# Mutating a Nanobody Against a UspA Domain-Containing Protein

The surface this nanobody covers is a greasy patch with an acidic rim. It belongs to a UspA domain-containing protein from Burkholderiales, of the universal stress protein family. Every structure and every binding effect described here is computed; nothing has been measured at the bench.

The target's sequence: MTRILVPIEPEEPARTRSAIEQVVRMRRSDRVTVRLLRVQPKVSGHVAMLFSARELLELQLEAGAEDLQYAQRLLDLAGVPYASTVLVGRTAETIAMAARDYGCDRIVFGRDEPGLAGRIFGSLAQQVRQHLGASGDPQVIGS

The starting nanobody, which serves as the first baseline: QVQLQESGGGLVQAGGSLRLSCAASGNVSSLNVMGWYRQAPGKEREFVAAIRRSGRTNYADSVKGRFTISRDNAKNTVYLQMNSLKPEDTAVYYCASLLGPYWGQGTQVTVSS

On the target, L50, F51, L59 and A63 offer nonpolar side chains, while E55, E58, E62, E66 and D67 supply negative charge nearby. In the starting model, all three binder loops (CDR1, CDR2 and CDR3) reach the target, helped by framework residue F47, which lies against the target's L50. Each mutant below is compared with the baseline, meaning the best design so far.

1. The first edit is N32P, in CDR1. In the baseline, N32 rests against the target's A63 and E66. My guess is that N32P leaves binding roughly unchanged, so the baseline stays as it was. The modelled binder shifts on the surface: P32 now meets L59, F47 moves from L50 to H46, and R52 gains a hydrogen bond to the backbone of L50. In exchange, S29 loses its hydrogen bond to D67 and V33 loses L59. These gains and losses may simply offset each other.

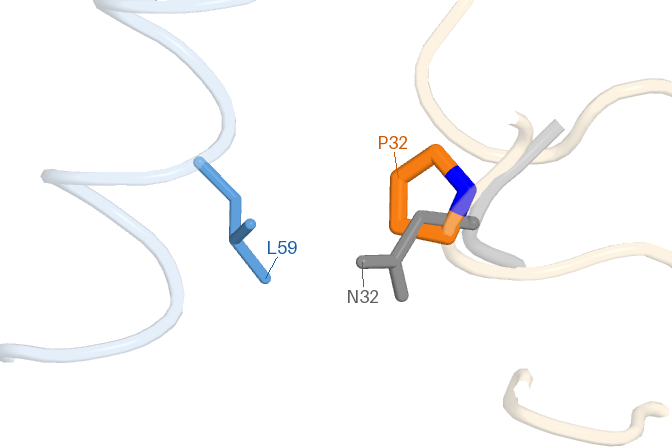
N32P in CDR1, with the old side chain in gray, the new one in orange and the target's L59 in blue. Throughout, dashed lines are the polar contacts of just the one model drawn; the text follows the consensus of the predictions, so the two can differ.

2. This mutant carries two neighboring CDR3 edits, L98I and L99Y. L98 lies against the target's F51, while L99 sits at the fringe of Q40, V43, L59, Q60 and A63. With both edits, the binder is expected to bind less tightly, and the baseline is kept. The model no longer places either new side chain reliably, so no replacement contacts can be read. Tyrosine is bulkier and more polar than leucine, which may suit this spot poorly, but the two edits cannot be separated.

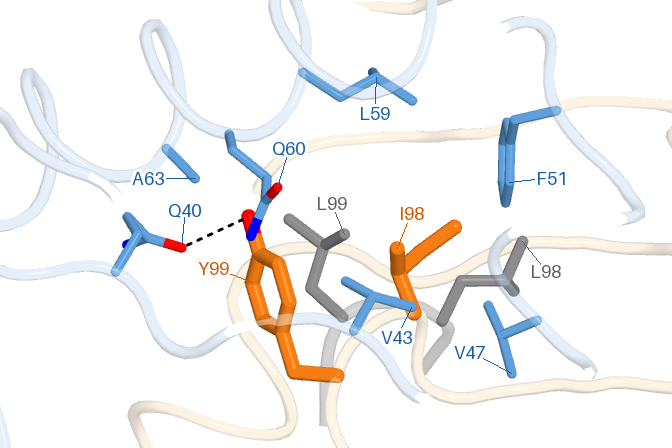
L98I and L99Y in CDR3, near the target's Q40, V43, V47, F51, L59, Q60 and A63.

3. Position 32 returns with N32Y. The baseline asparagine touches the target's A63 and E66. The binder with N32Y should bind the target about as avidly as the baseline, which therefore stands. Y32 reaches further than asparagine, touching L59, E62, A63 and E66 and forming a hydrogen bond to E62. The larger contact brings no predicted gain, and the contacts alone do not say why.

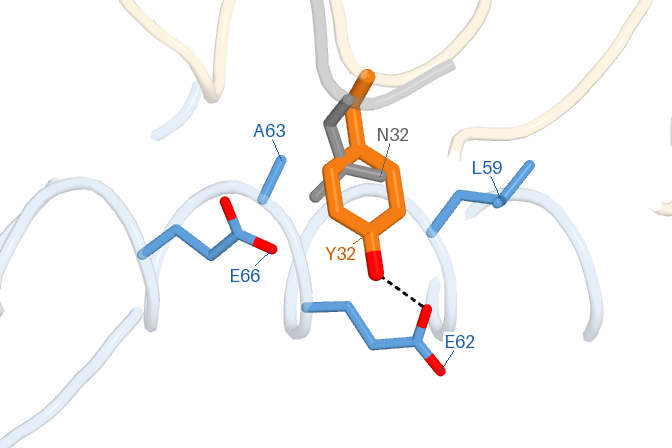
N32Y in CDR1, beside the target's L59, E62, A63 and E66.

4. The edit moves to CDR2 with R52Y. R52 forms a salt bridge with the target's E58 and lies along L59. R52Y, applied to this binder, is predicted to yield a looser binder of the target, and it is not carried forward. The model gives Y52 no dependable position. A broad, rigid aromatic ring may be harder to accommodate here than a flexible arginine.

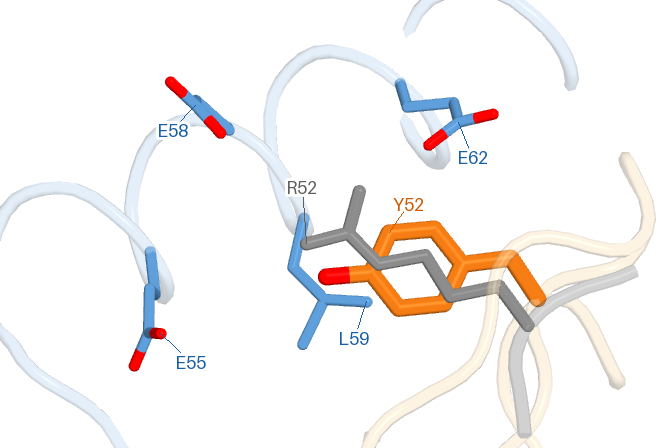
R52Y in CDR2, near the target's E55, E58, L59 and E62.

5. Two edits come together: R52Q in CDR2 and L98T in CDR3. The first removes the arginine that pairs with the target's E58; the second replaces the leucine that covers F51. After R52Q and L98T, the binder likely binds about as before, and the baseline does not change. The binder settles differently, with Q52 against F51, T98 against V47, and N27 and S29 making new contacts with E66 and E62. S29 gives up D67, V33 gives up L59, and F47 gives up L50. The salt bridge from R52 seems dispensable, perhaps because the new contacts compensate.

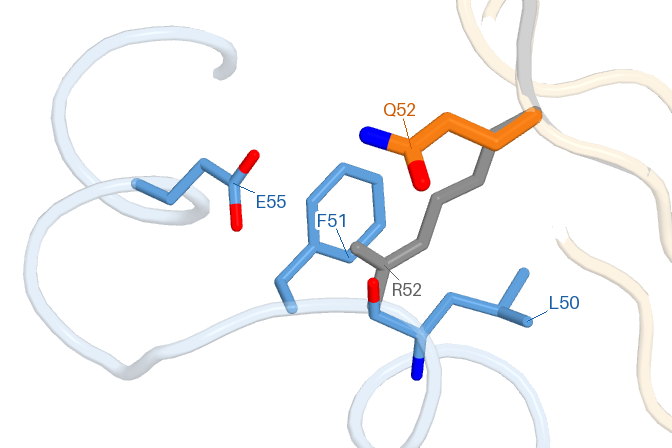
R52Q in CDR2, shown with the target's L50, F51 and E55.

6. The next edit is V33Y, in CDR1. V33 is a modest nonpolar side chain resting on the target's L59. The V33Y mutant's engagement with the target likely fades, and valine remains in the baseline. No trustworthy contacts are modelled for Y33. The likely reason is size: tyrosine is much larger than valine, and the space here may be limited.

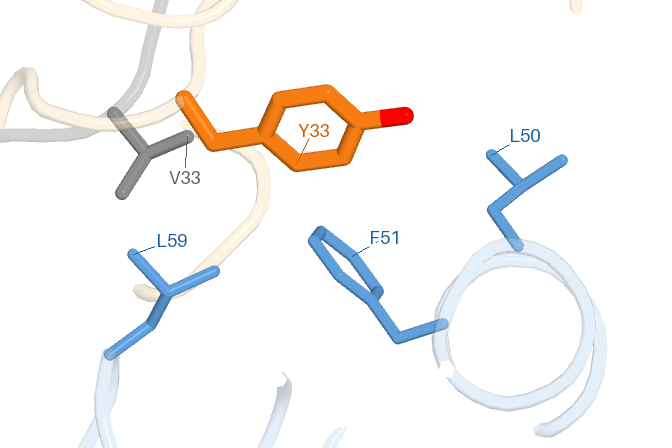
V33Y in CDR1, facing the target's L50, F51 and L59.

7. L99E places a negative charge in CDR3. The baseline leucine only brushes the target's Q40, V43, L59, Q60 and A63. My guess is that L99E weakens binding, so L99 is kept. The model finds no secure placement for E99. A charged side chain is costly to bury among nonpolar neighbors such as V43, L59 and A63, which probably accounts for the loss.

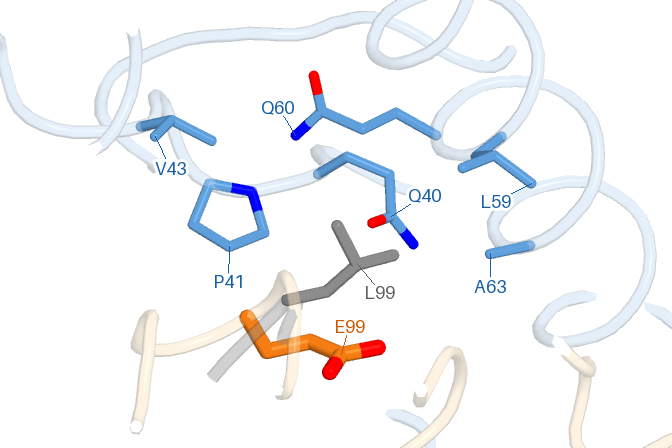
L99E in CDR3, among the target's Q40, P41, V43, L59, Q60 and A63.

8. This mutant trims two CDR1 side chains, with S30A and N32A. S30 grazes the target's E11, and N32 rests on A63 and E66. With S30A and N32A, the binder is expected to bind about as tightly as before, and neither edit is carried forward. A30 keeps no lasting contact, and A32 retains only a light touch on A63. The polar groups removed were apparently contributing little in this baseline.

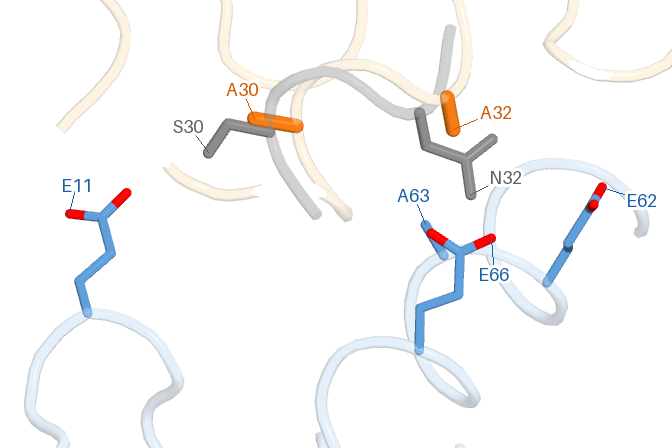
S30A and N32A in CDR1, near the target's E11, E62, A63 and E66.

9. G100M gives CDR3 a side chain where glycine has none; G100 makes no steady contact with the target. The binder with G100M should bind the target more avidly than the baseline, and it becomes the new baseline. M100 lies against the target's P41, although L98 loses its contact with F51. Nonpolar methionine covering a nonpolar proline is a reasonable explanation for the predicted gain.

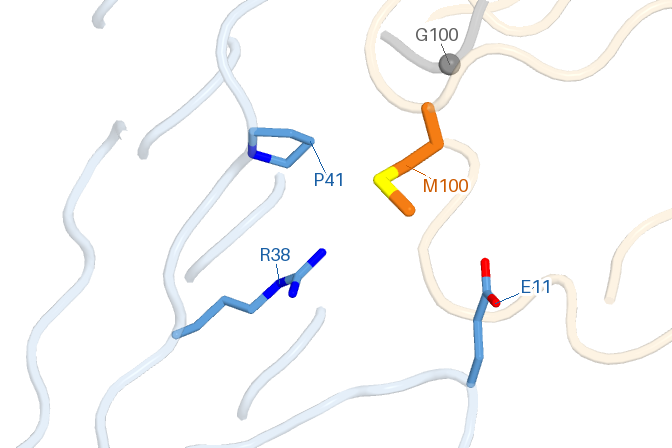
G100M in CDR3, beside the target's E11, R38 and P41.

10. With M100 in place, L99R tries a positive charge in CDR3. L99 now rests on the target's L59. L99R, applied to this binder, is predicted to yield a much looser binder of the target, and the baseline keeps its leucine. No reliable contacts are modelled for R99. Because glutamate also fares worse here, the trouble is probably charge of either sign in a greasy setting.

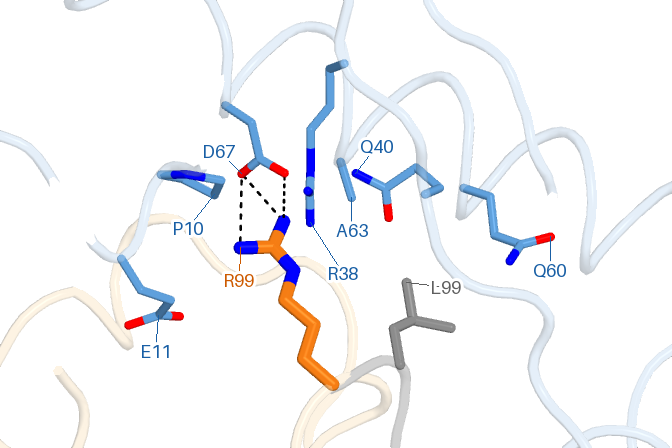
L99R in CDR3, near the target's P10, E11, R38, Q40, Q60, A63 and D67.

11. Two edits are combined: V28P in CDR1 and R52S in CDR2. V28 has no steady contact with the target, while R52 lies against L59. After V28P and R52S, the binder is predicted to bind more tightly, and both edits enter the baseline. Yet P28 still makes no steady contact, and S52 only skims L59. Elsewhere, the binder's R56 exchanges its salt bridge with E55 for one with E58. These contacts do not explain the improvement, nor do they show which edit matters.

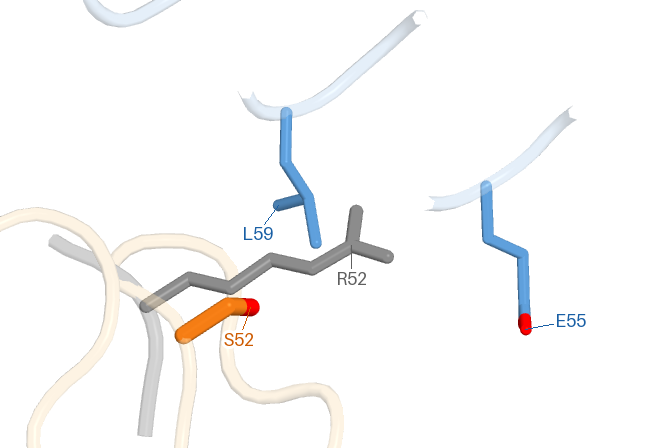
R52S in CDR2, with the target's E55 and L59.

12. P101G is a CDR3 edit at a residue with no steady contact to the target. The P101G mutant's engagement with the target likely remains about steady, and P101 stays in the baseline. G101 makes no steady contact either. An edit this remote from the surface might well have little effect.

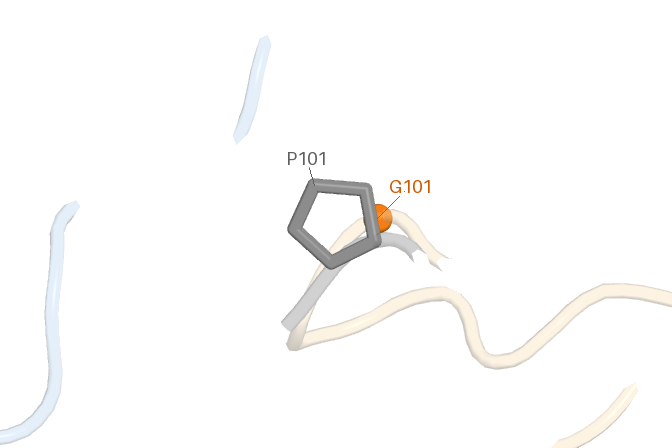
P101G in CDR3, where no target residue is close enough to be drawn.

13. N32A comes back, this time alone and on a baseline containing P28, S52 and M100. N32 rests on the target's A63. My guess is that N32A strengthens binding by a large margin, and it joins the baseline. A32 itself hardly reaches A63, but neighboring P28 now lies against A63, E66 and D67. The model gives up contacts from V33 to L59, R56 to E58 and L99 to Q60. The smaller alanine may let P28 approach the target, which would fit the flat result when alanine was tried beside V28.

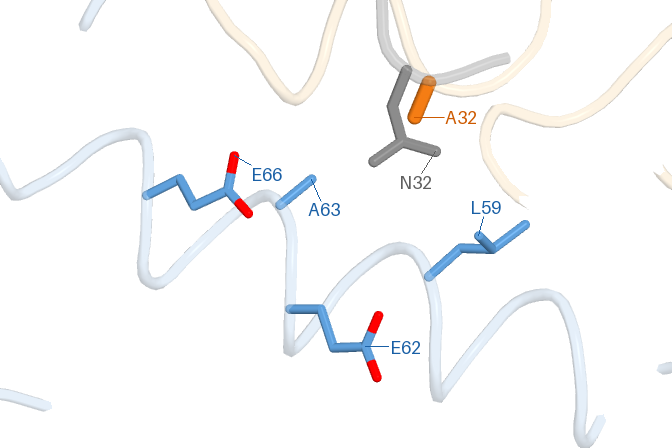
N32A in CDR1, near the target's L59, E62, A63 and E66.

14. Two more CDR1 side chains are trimmed, with S30A and V33A. S30 grazes the target's E11, and V33 lies against F51. With S30A and V33A, the binder is expected to bind more tightly, and both edits are carried forward. A30 has no steady contact, while A33 still covers F51. The binder's R53 gains a salt bridge with E62, L98 regains F51, and L99 exchanges V43 for L59; A50 lets go of F51. A smaller residue at 33 may allow a closer fit, though the pair is never separated.

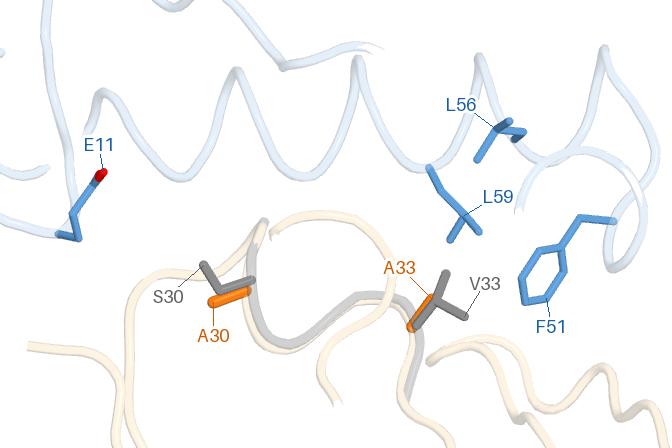
S30A and V33A in CDR1, near the target's E11, F51, L56 and L59.

15. This mutant places proline in two loops, with R56P in CDR2 and L98P in CDR3. R56 forms a salt bridge with the target's E55, and L98 covers V47 and F51. The binder with R56P and L98P should bind the target far less avidly than the baseline, which is retained. P56 barely meets L50, and P98 keeps V47 but loses F51. CDR1 shifts too: S29 gains E62 and A63, while N27 loses P10 and D67. Losing the positive charge opposite E55 is a plausible cause, but either edit could be responsible.

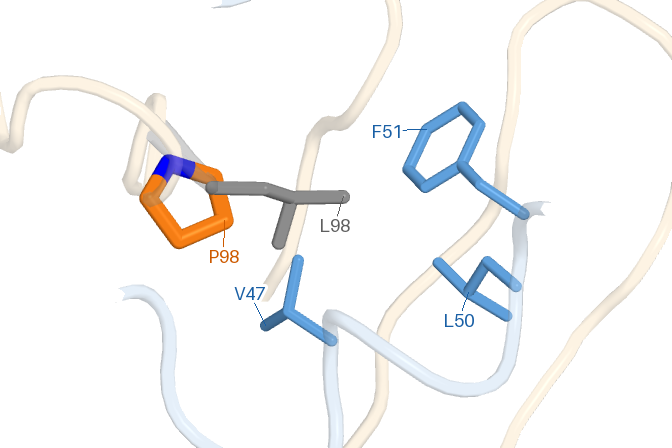
L98P in CDR3, facing the target's V47, L50 and F51.

The best design overall is therefore the mutant from paragraph 14, carrying V28P, S30A, N32A, V33A, R52S and G100M. It is predicted to bind far better than the starting nanobody.

The final sequence: QVQLQESGGGLVQAGGSLRLSCAASGNPSALAAMGWYRQAPGKEREFVAAISRSGRTNYADSVKGRFTISRDNAKNTVYLQMNSLKPEDTAVYYCASLLMPYWGQGTQVTVSS

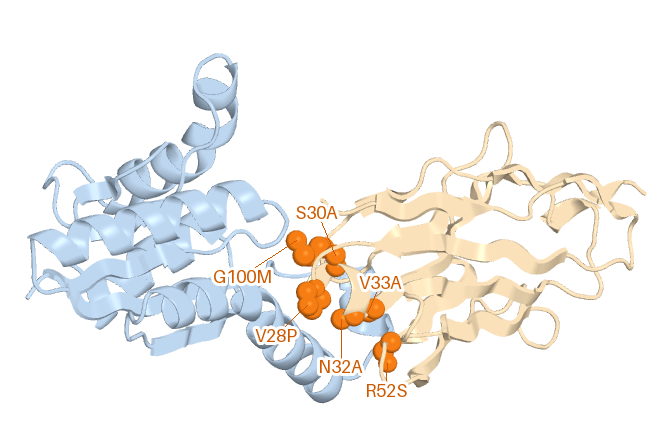
The whole final complex, with the target in pale blue, the binder in pale orange, and the side chains that differ from the start as orange spheres.

What does this target want from a binder? The predictions favor nonpolar CDR3 side chains over its greasy patch. L98 covers V47 and F51, and L99 covers L59 and Q60. Position 99 should avoid charge, since both glutamate and arginine are predicted to fare worse. Position 98 is less certain, because it was only ever changed alongside another residue.

In CDR1, the predictions favor small side chains at 32 and 33. Alanine at 32 is predicted to help greatly once P28 is present, though several residues were tolerated there earlier. Tyrosine at 33 is best avoided, while alanine did well together with S30A. P28 now meets A63, E66 and D67. N27 and S29 supply hydrogen bonds to D67, but neither was tested.

In CDR2, position 52 does not seem to need arginine: serine and glutamine were acceptable in combination, while tyrosine was not. The acidic rim favors positive charge nearby, with R53 pairing with E62 and E66, and R56 with E55. R53 was never varied, and the case for R56 rests on a double edit. Untested F47, Y37 and N58 complete the contact around H46 and L50.

M100 is favored over glycine, although its contact with P41 is not among the confident ones in the final model. The broad lesson the predictions favor is to match greasy with greasy, set positive charge against the acidic rim, and keep bulk away from position 33 in CDR1.